# Reading a minibinder's interface with YbeY, change by change

The binder covers a mixed surface of endoribonuclease YbeY from Chloroflexota: a helix bearing aromatic side chains, several strands, and loops rich in charged residues. The binder itself is a helical miniprotein of 80 residues.

Target sequence: MSHQIEIYDEKELISENLDINTLIIKACNFTLKAEGVCSPKLLSINFTDDKEMAFLNNKYMGYNKTTDVLSFNEISIGTQEKYNWPKEEKVSHERIGEIIISVPQVIKQCMNNFNHECVKLVVHGLLHILGYDHALKKEELIMFNKTDDILSYIFKKN

Starting binder: MTKKEKLDLKDEKFKEFYDLLKEYEKKDKKDVTDEQVKQLEDLIIDAIDIYQVSKNESLESRSARFYRKFKLFIKRLNSN

Folding the sequences together gives this model.
Amino acid sequence: MSHQIEIYDEKELISENLDINTLIIKACNFTLKAEGVCSPKLLSINFTDDKEMAFLNNKYMGYNKTTDVLSFNEISIGTQEKYNWPKEEKVSHERIGEIIISVPQVIKQCMNNFNHECVKLVVHGLLHILGYDHALKKEELIMFNKTDDILSYIFKKN
Amino acid sequence: MTKKEKLDLKDEKFKEFYDLLKEYEKKDKKDVTDEQVKQLEDLIIDAIDIYQVSKNESLESRSARFYRKFKLFIKRLNSN
């Protein structure tokens, strides 16, 4: 059973980029397979602007500035759910996280290759969600190397 | 306030937000007032503000998911 990758772009910041959704879905599925994730998962990816990202970065992290990516995993820090929440319908996909990306920051740092930089941030955020939550410092280097390997595969010349 | 007390309060705010959002989603767009939108916004922002993570803590996906649901609800209210 395949994983479900939801892509949200409420402000239509990437609507004219016809390839990016396919590349993201391919990269996320490849990453999940390479990391040994066998049960179907639900991942949500949100594209936003710098104004909203700076607001969110301030609220979540306390920094008064924008950033390129925020990643959120399903593991609640120190919190156990007390309430009976409605279940997701129709599909028994387990949520693993949420990734928020600032499109202006991708444009700023992409060096003329938006798709490569965008997929890089998504893959990095997904790896952070998957097994490097609360990770040792050495795991950040492993994440960087894994991200590069995945990008090489996704963007490899045929 | 202790860390546990902050996280419990954060959960209570998220529950209140979620319940009201589901109630307001049932209404016709024209019947949702600006005060109800402000109420939802205040709840979700207050819940996020109660506890900011340290560098070594992961961000909670539920808060991002509920904030996204709030944004989508607002977009629906403003659509024709």
């Amino acid at each position: 059973m395949s994983h479900q990758i939801e892509i949200y772009d409420e402000k239509e910041l990437i609507s004219e980029n016809l390839d990016i959704n396919t590349l993201i879905i391919k990269a996320c599925n490849f990453t999940l397979k390479a990391e040994g994730v066998c049960s179907p998962k639900l991942l949500s990816i949100n594209f936003t602007d710098d104004k909203e990202m700076a607001f969110l970065n301030n609220k979540y992290m306390g920094y008064n500035k924008t950033t390129d990516v925020l990643s959120f995993n399903e593991i609640s820090i120190g919190t156990q759910e007390k309430y009976n929440w409605p279940k997701e319908e129709k599909v028994s996909h387990e949520r693993i996280g949420e990734i928020i990306i600032s499109v202006p920051q991708v444009i700023k740092q992409c060096m003329n290759n938006f798709n490569h930089e965008c997929v890089k941030l998504v893959v990095h955020g997904l790896l952070h969600i998957l097994g490097y939550d609360h990770a040792l410092k050495k795991e950040e280097l492993i994440m960087f190397n894994k991200t590069d390997d995945i990008l090489s595969y996704i963007f490899k010349k045929n | 306030m202790t860390k546990k007390e902050k996280l419990d309060l954060k959960d209570e705010k998220f529950k209140e937000f979620y319940d009201l959002l589901k109630e307001y989603e049932k209404k016709d767009k024209k019947d949702v007032t600006d005060e109800q939108v402000k109420q939802l916004e205040d709840l979700i922002i207050d819940a996020i503000d109660i506890y900011q993570v340290s560098k070594n803590e992961s961000l909670e996906s539920r808060s991002a998911r509920f904030y996204r649901k709030f944004k989508l609800f607002i977009k629906r209210l403003n659509s024709n």

All structures here are computed, and each change's effect is inferred from a model's assessment of the interface, not from experiment. Each variant is built on and compared with the parent, the best design so far.

## Variant 1: E60->A

Binder E60, in helix 3, only grazes target F72 and N73. What does trimming it to alanine do?

Result: A large predicted gain, and this becomes the parent. A60 rests against target Y60 and F72, an aromatic patch that probably suits a methyl group better than a charge.

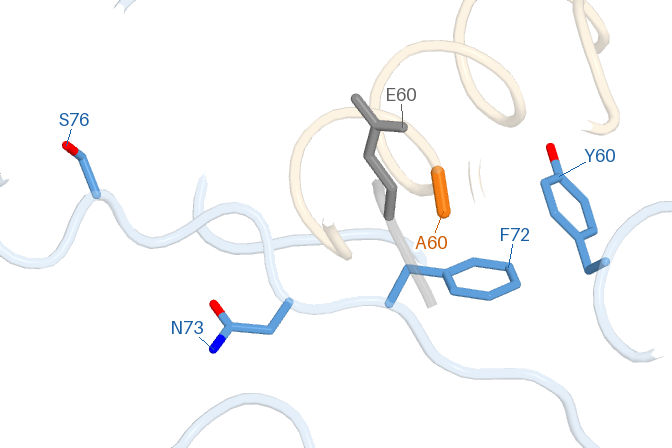
E60->A near target Y60, F72 and N73, with the old side chain gray, the new one orange and target residues blue. Only one of the repeated predictions is pictured each time, with dashes for its possible hydrogen bonds; some don't hold up in repeat predictions, and the text doesn't count them.

## Variant 2: Q52->W/A60->F

Binder Q52, in helix 2, hydrogen-bonds to the backbone of target N58 and K59, while A60 meets target Y60 and F72. How do two aromatic replacements fare?

Result: They are predicted to be very harmful. The binder cannot be placed reliably, perhaps because one or both rings crowd the interface.

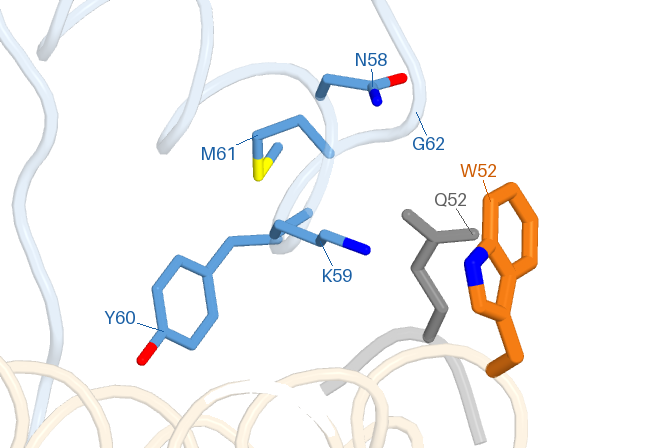
Q52->W beside target N58, K59 and Y60.

## Variant 3: F14->M/Q52->K/A64->Y

Binder F14, in helix 1, touches target W85, Q52 bonds to the target backbone, and A64 in helix 3 touches target E98. What if all three change?

Result: The set is predicted to be harmless, and the parent stays. M14 still meets target W85, K52 loses the backbone bonds, and Y64 adds target N46, L56 and I100. Gains and losses may cancel.

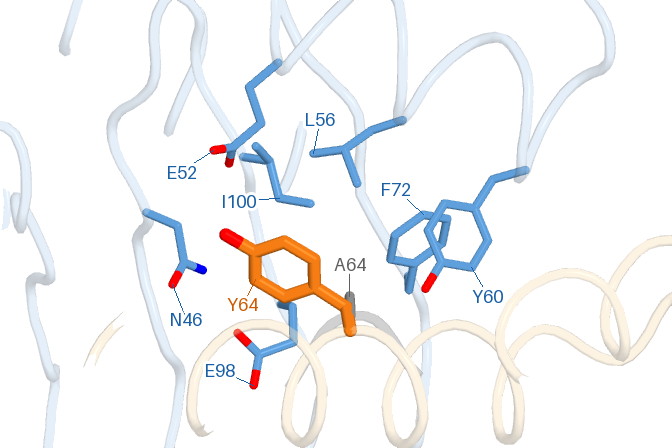
A64->Y among target N46, L56, E98 and I100.

## Variant 4: I48->L/F66->Y/K75->R

Binder I48, in helix 2, lies against target K59 and Y60. In helix 3, F66 meets target W85 and E88, and K75 meets target E10 and E12. Do three conservative swaps matter?

Result: They are predicted to improve binding and are carried forward. L48 adds target F55, whereas Y66 makes little contact and R75 loses the salt bridge to target E12. Better leucine packing is plausible, but no change is isolated.

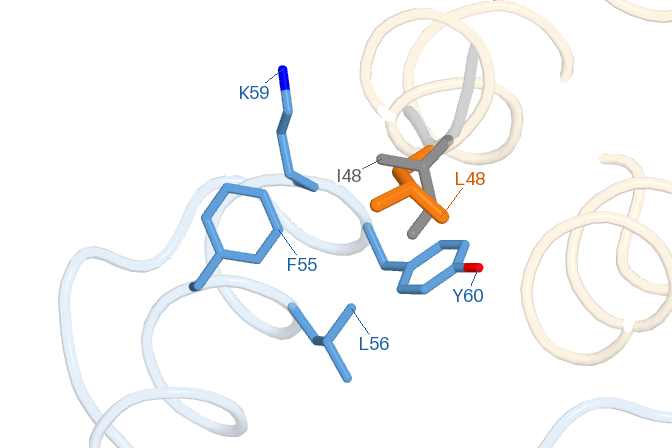
I48->L beside target F55, K59 and Y60.

## Variant 5: L48->K/D49->H

Binder L48 sits against target F55, K59 and Y60, and D49 just brushes target K59. What happens with lysine and histidine here?

Result: A large predicted loss, with no trustworthy placement of the binder. A positive charge may be unwelcome between the target's rings and its lysine, though the histidine could contribute.

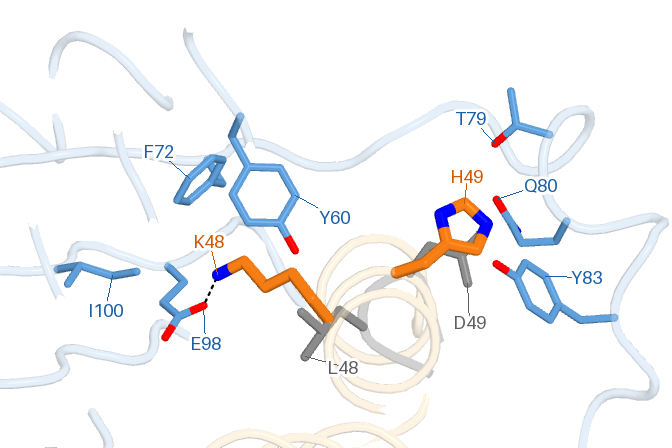
L48->K/D49->H, with the old binder laid onto the new pose and target Y60, F72 and Y83 drawn.

## Variant 6: F14->Y/L59->I

Binder F14 contacts target W85 and P86, and L59 in helix 3 shares that tryptophan. What do an added hydroxyl and a shifted branch do?

Result: The pair is predicted to impair binding severely. Y14 scarcely reaches target W85, and I59 moves to target Y83. A looser hold on the tryptophan may be the cause.

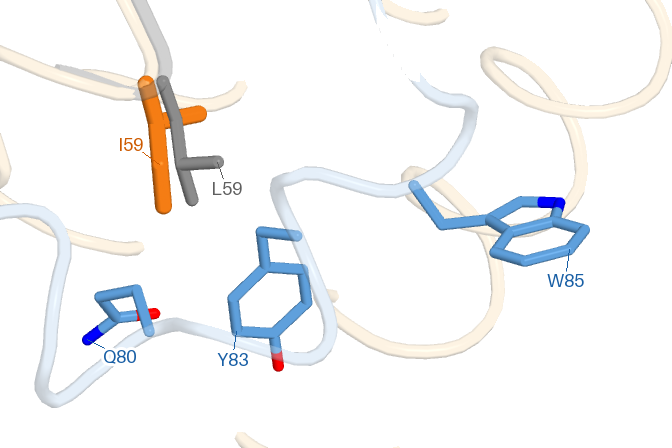
L59->I near target Q80, Y83 and W85.

## Variant 7: D11->I/F14->Y/R68->L

In helix 1, binder D11 hydrogen-bonds to target N84 and W85, and F14 touches target W85 and P86. In helix 3, R68 bonds to target N46 and E98. What follows from replacing all three?

Result: Predicted binding hardly moves, so the parent stays. I11 and L68 give up the polar bonds but keep some packing, and Y14 holds both its contacts. Tyrosine at binder position 14 is thus tolerable in at least one setting.

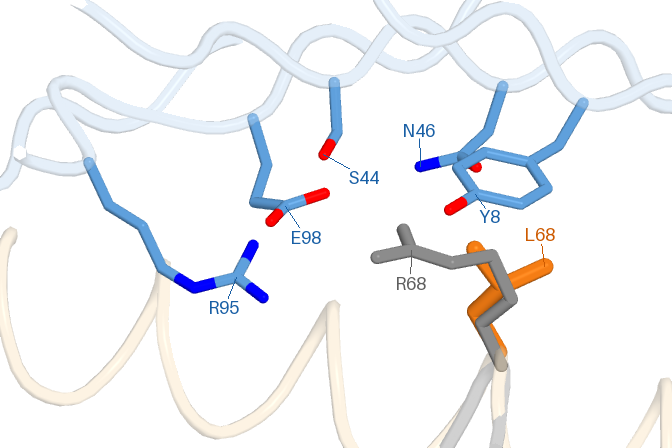
R68->L near target Y8, N46 and E98.

## Variant 8: Y18->F/R62->M/R68->Q

Binder Y18, in helix 1, leans on target P86. In helix 3, R62 bonds to the backbone of target W85, and R68 pairs with target E98. How does the binder fare without the hydroxyl and both charges?

Result: The predicted loss is large. Packing persists, but both arginines' polar bonds disappear. Since variant 7 tolerates losing R68, suspicion leans toward R62->M, without proof.

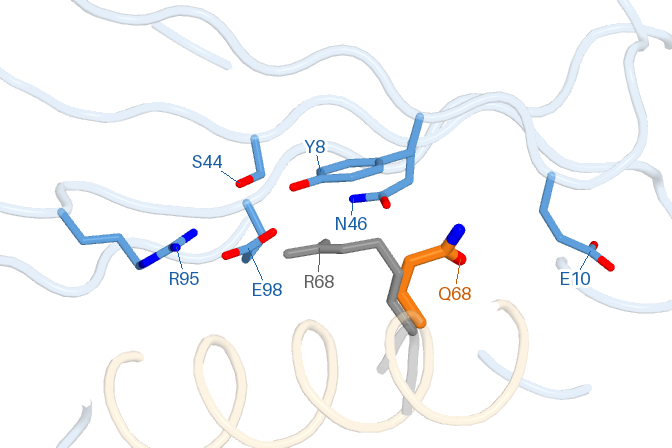
R68->Q near target Y8, N46 and E98.

## Variant 9: S61->A

Binder S61, in helix 3, touches target F72 and hydrogen-bonds to target E74. Does its hydroxyl matter?

Result: Removing it is predicted to be harmless, and the parent is retained. A61 still touches both residues, suggesting that the hydrogen bond adds little.

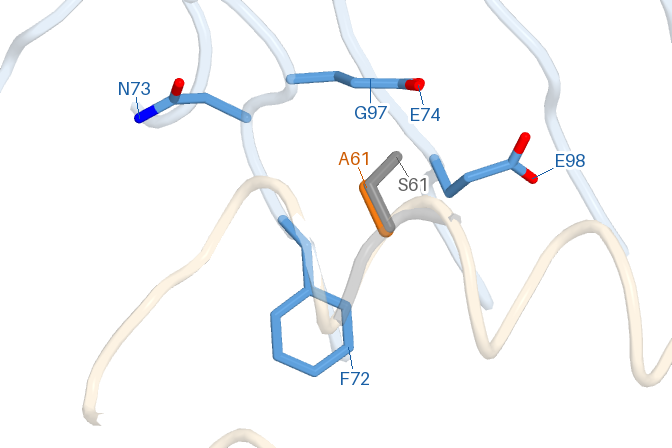
S61->A beside target F72 and E74.

## Variant 10: F14->A/Q52->T

Binder F14 covers target W85 and P86, while Q52 spans target N58 through M61. What if both are shortened?

Result: A steep predicted loss follows. A14 no longer reaches target P86, and T52 keeps only the bond to target K59. Lost reach at either position could be responsible.

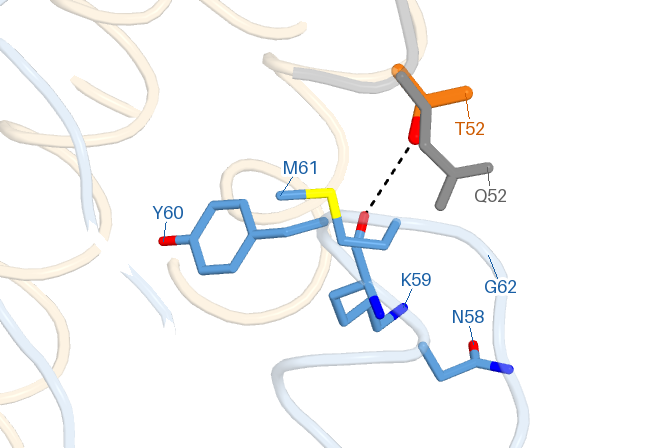
Q52->T alongside target N58 through G62.

## Variant 11: K10->Y

Binder K10, in helix 1, has only a glancing contact with target W85. What does tyrosine do here?

Result: It is predicted to be strongly harmful. Y10 makes no lasting contact with the target. Some contacts shift elsewhere, but they offer no clear explanation.

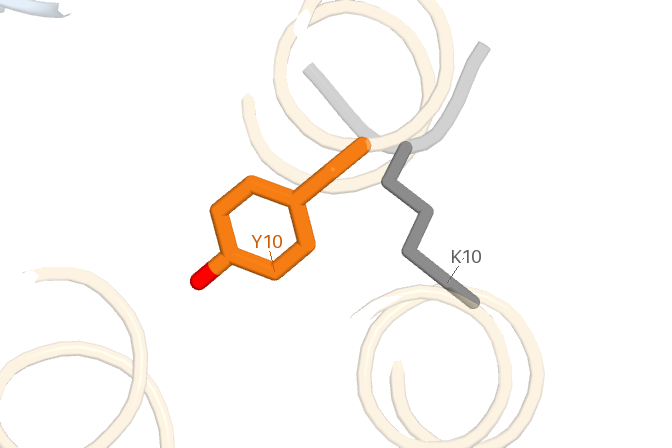
K10->Y, with no target residue close enough to draw.

## Variant 12: Q52->I

Binder Q52 bonds to the backbone of target N58 and K59 and touches target Y60 and M61. How does a nonpolar side chain compare?

Result: This single change is predicted to impair binding greatly. I52 lies against target K59 and Y60, but its side chain cannot hydrogen-bond. The backbone at this end of the target helix probably prefers a polar partner.

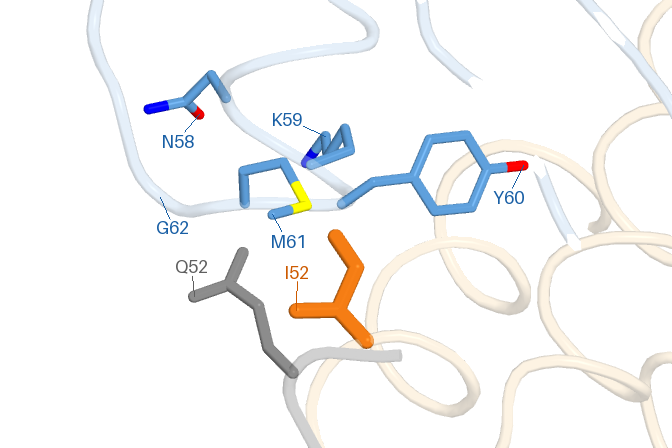
Q52->I beside target N58, K59, Y60 and M61.

## Variant 13: S61->H

Binder S61 sits against target F72 and E74. What happens with histidine, which can also form hydrogen bonds?

Result: A large predicted loss, and the model finds no dependable arrangement of the complex. The ring may be too bulky for this spot.

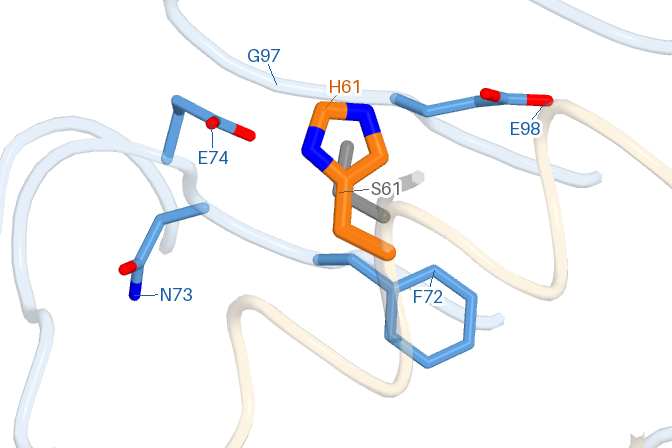
S61->H near target F72, E74 and G97.

## Variant 14: F14->M/R75->K

Binder F14 contacts target W85 and P86, and R75 bonds to the backbone of target E10. What comes of methionine and a return to lysine?

Result: The pair is predicted to be helpful and makes the new parent. M14 keeps target W85, while K75 keeps the backbone bond and regains the salt bridge to target E12. That bridge may help, though neither change is tested alone.

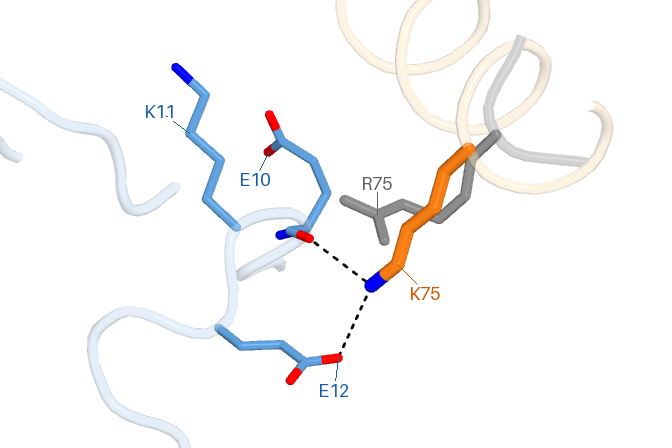
R75->K beside target E10, K11 and E12.

## Variant 15: D49->E/S61->Y

Binder D49 touches target K59, and S61 hydrogen-bonds to target E74. What if both grow?

Result: Predicted binding falls sharply. E49 forms a salt bridge with target K59 and Y61 reaches target R95, G97 and E98, so the new contacts do not explain the loss. Bulk at binder position 61 may again be the trouble.

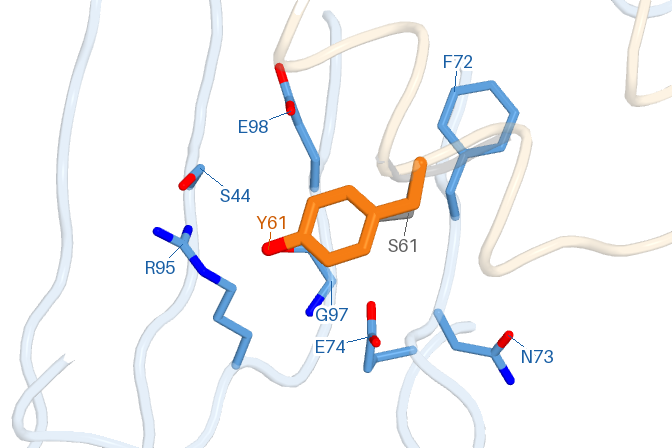
S61->Y among target F72, E74, R95, G97 and E98.

## Variant 16: D11->I/S61->A

Binder D11 bonds to the backbone of target N84 and W85, and S61 bonds to target E74. What does making both nonpolar do?

Result: The prediction is essentially unchanged, and the parent stays. I11 lies on target Y83 and W85, and A61 on target F72 and E74. Packing may suffice, perhaps aided by new contacts from binder Y18.

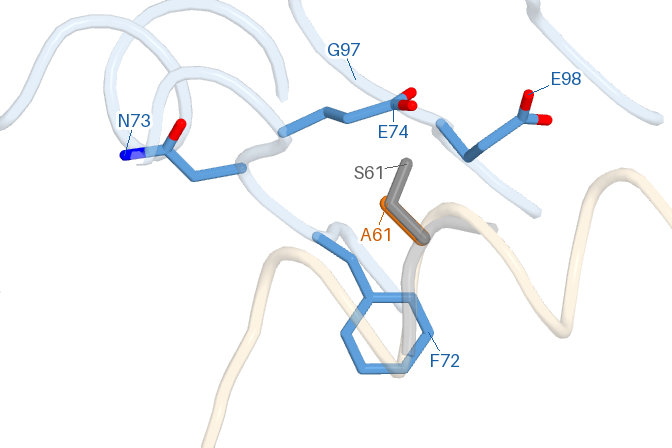
S61->A near target F72, N73 and E74.

## Variant 17: D11->W/Q52->F

Binder D11 bonds to the backbone of target N84 and W85, as Q52 does to target N58 and K59. How do aromatic rings serve in their place?

Result: They are predicted to be very harmful. W11 retains packing on target Y83 and W85, F52 shifts to target M61 and G62, and both sets of bonds vanish. Variant 12 suggests that losing Q52 contributes.

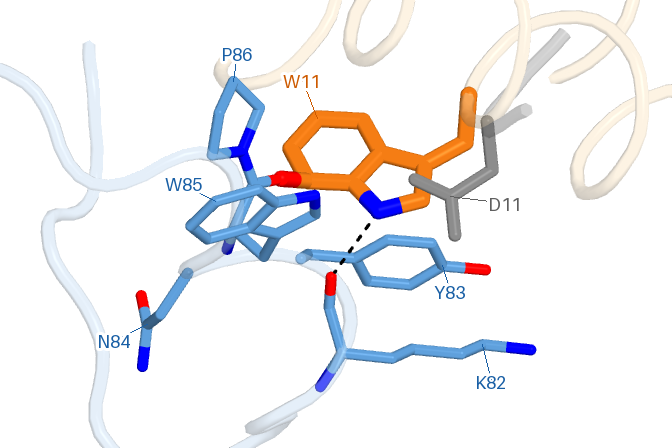
D11->W beside target Y83, N84 and W85.

## Variant 18: S61->A

Binder S61 still hydrogen-bonds to target E74. How does alanine alone fare in the current parent?

Result: Again it is predicted to be harmless, and the parent stands. A61 keeps the packing on target F72 and E74, so size probably matters more than the hydroxyl.

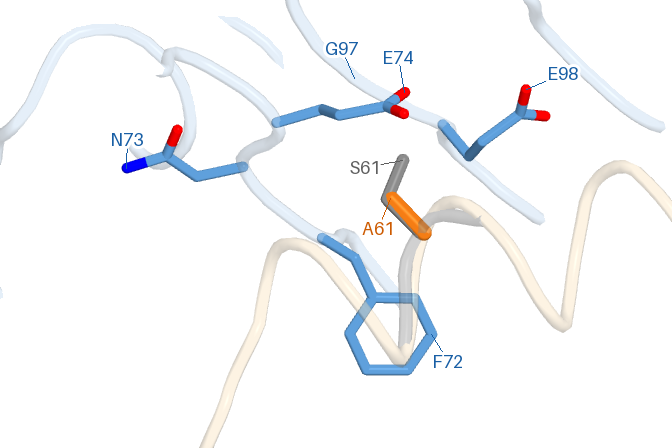
S61->A with target F72, E74 and G97.

## What this target wants from a binder

The best design is variant 14, a large predicted gain over the start. It carries F14->M/I48->L/E60->A/F66->Y, with position 75 back at its starting lysine.

Final binder: MTKKEKLDLKDEKMKEFYDLLKEYEKKDKKDVTDEQVKQLEDLIIDALDIYQVSKNESLASRSARYYRKFKLFIKRLNSN

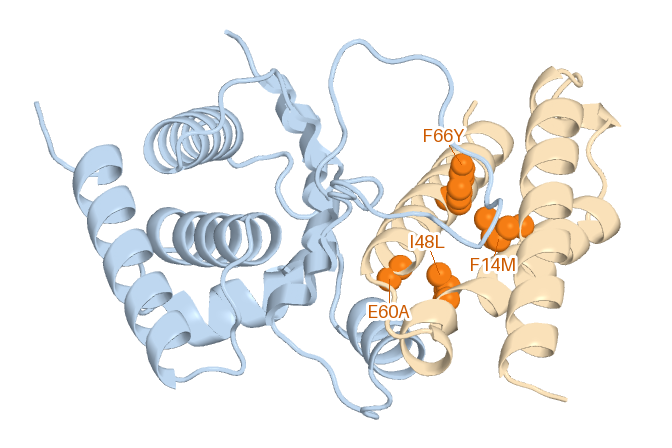
The final complex, with the target pale blue, the binder pale orange and side chains that differ from the start as orange spheres.

The predictions favor small side chains where binder helix 3 meets target Y60, F72 and E74: alanine at position 60, and serine or alanine at 61. In helix 2, they favor glutamine at 52 to bond with the backbone of target N58 and K59, and a nonpolar residue such as leucine at 48 against target F55 and Y60.

Target W85 is surrounded by binder D11, M14, L59 and R62, among others. Farther along, binder R65, K69, K71 and K75 pair with target glutamates. The favored design keeps both the packing and these positive charges, although their individual contributions are not isolated.

The predictions argue against glutamate at binder position 60, rings at 61, isoleucine at 52 and, for unclear reasons, tyrosine at 10. With less certainty, because the changes come in pairs, they also disfavor aromatic side chains at 52 or 60 and lysine at 48.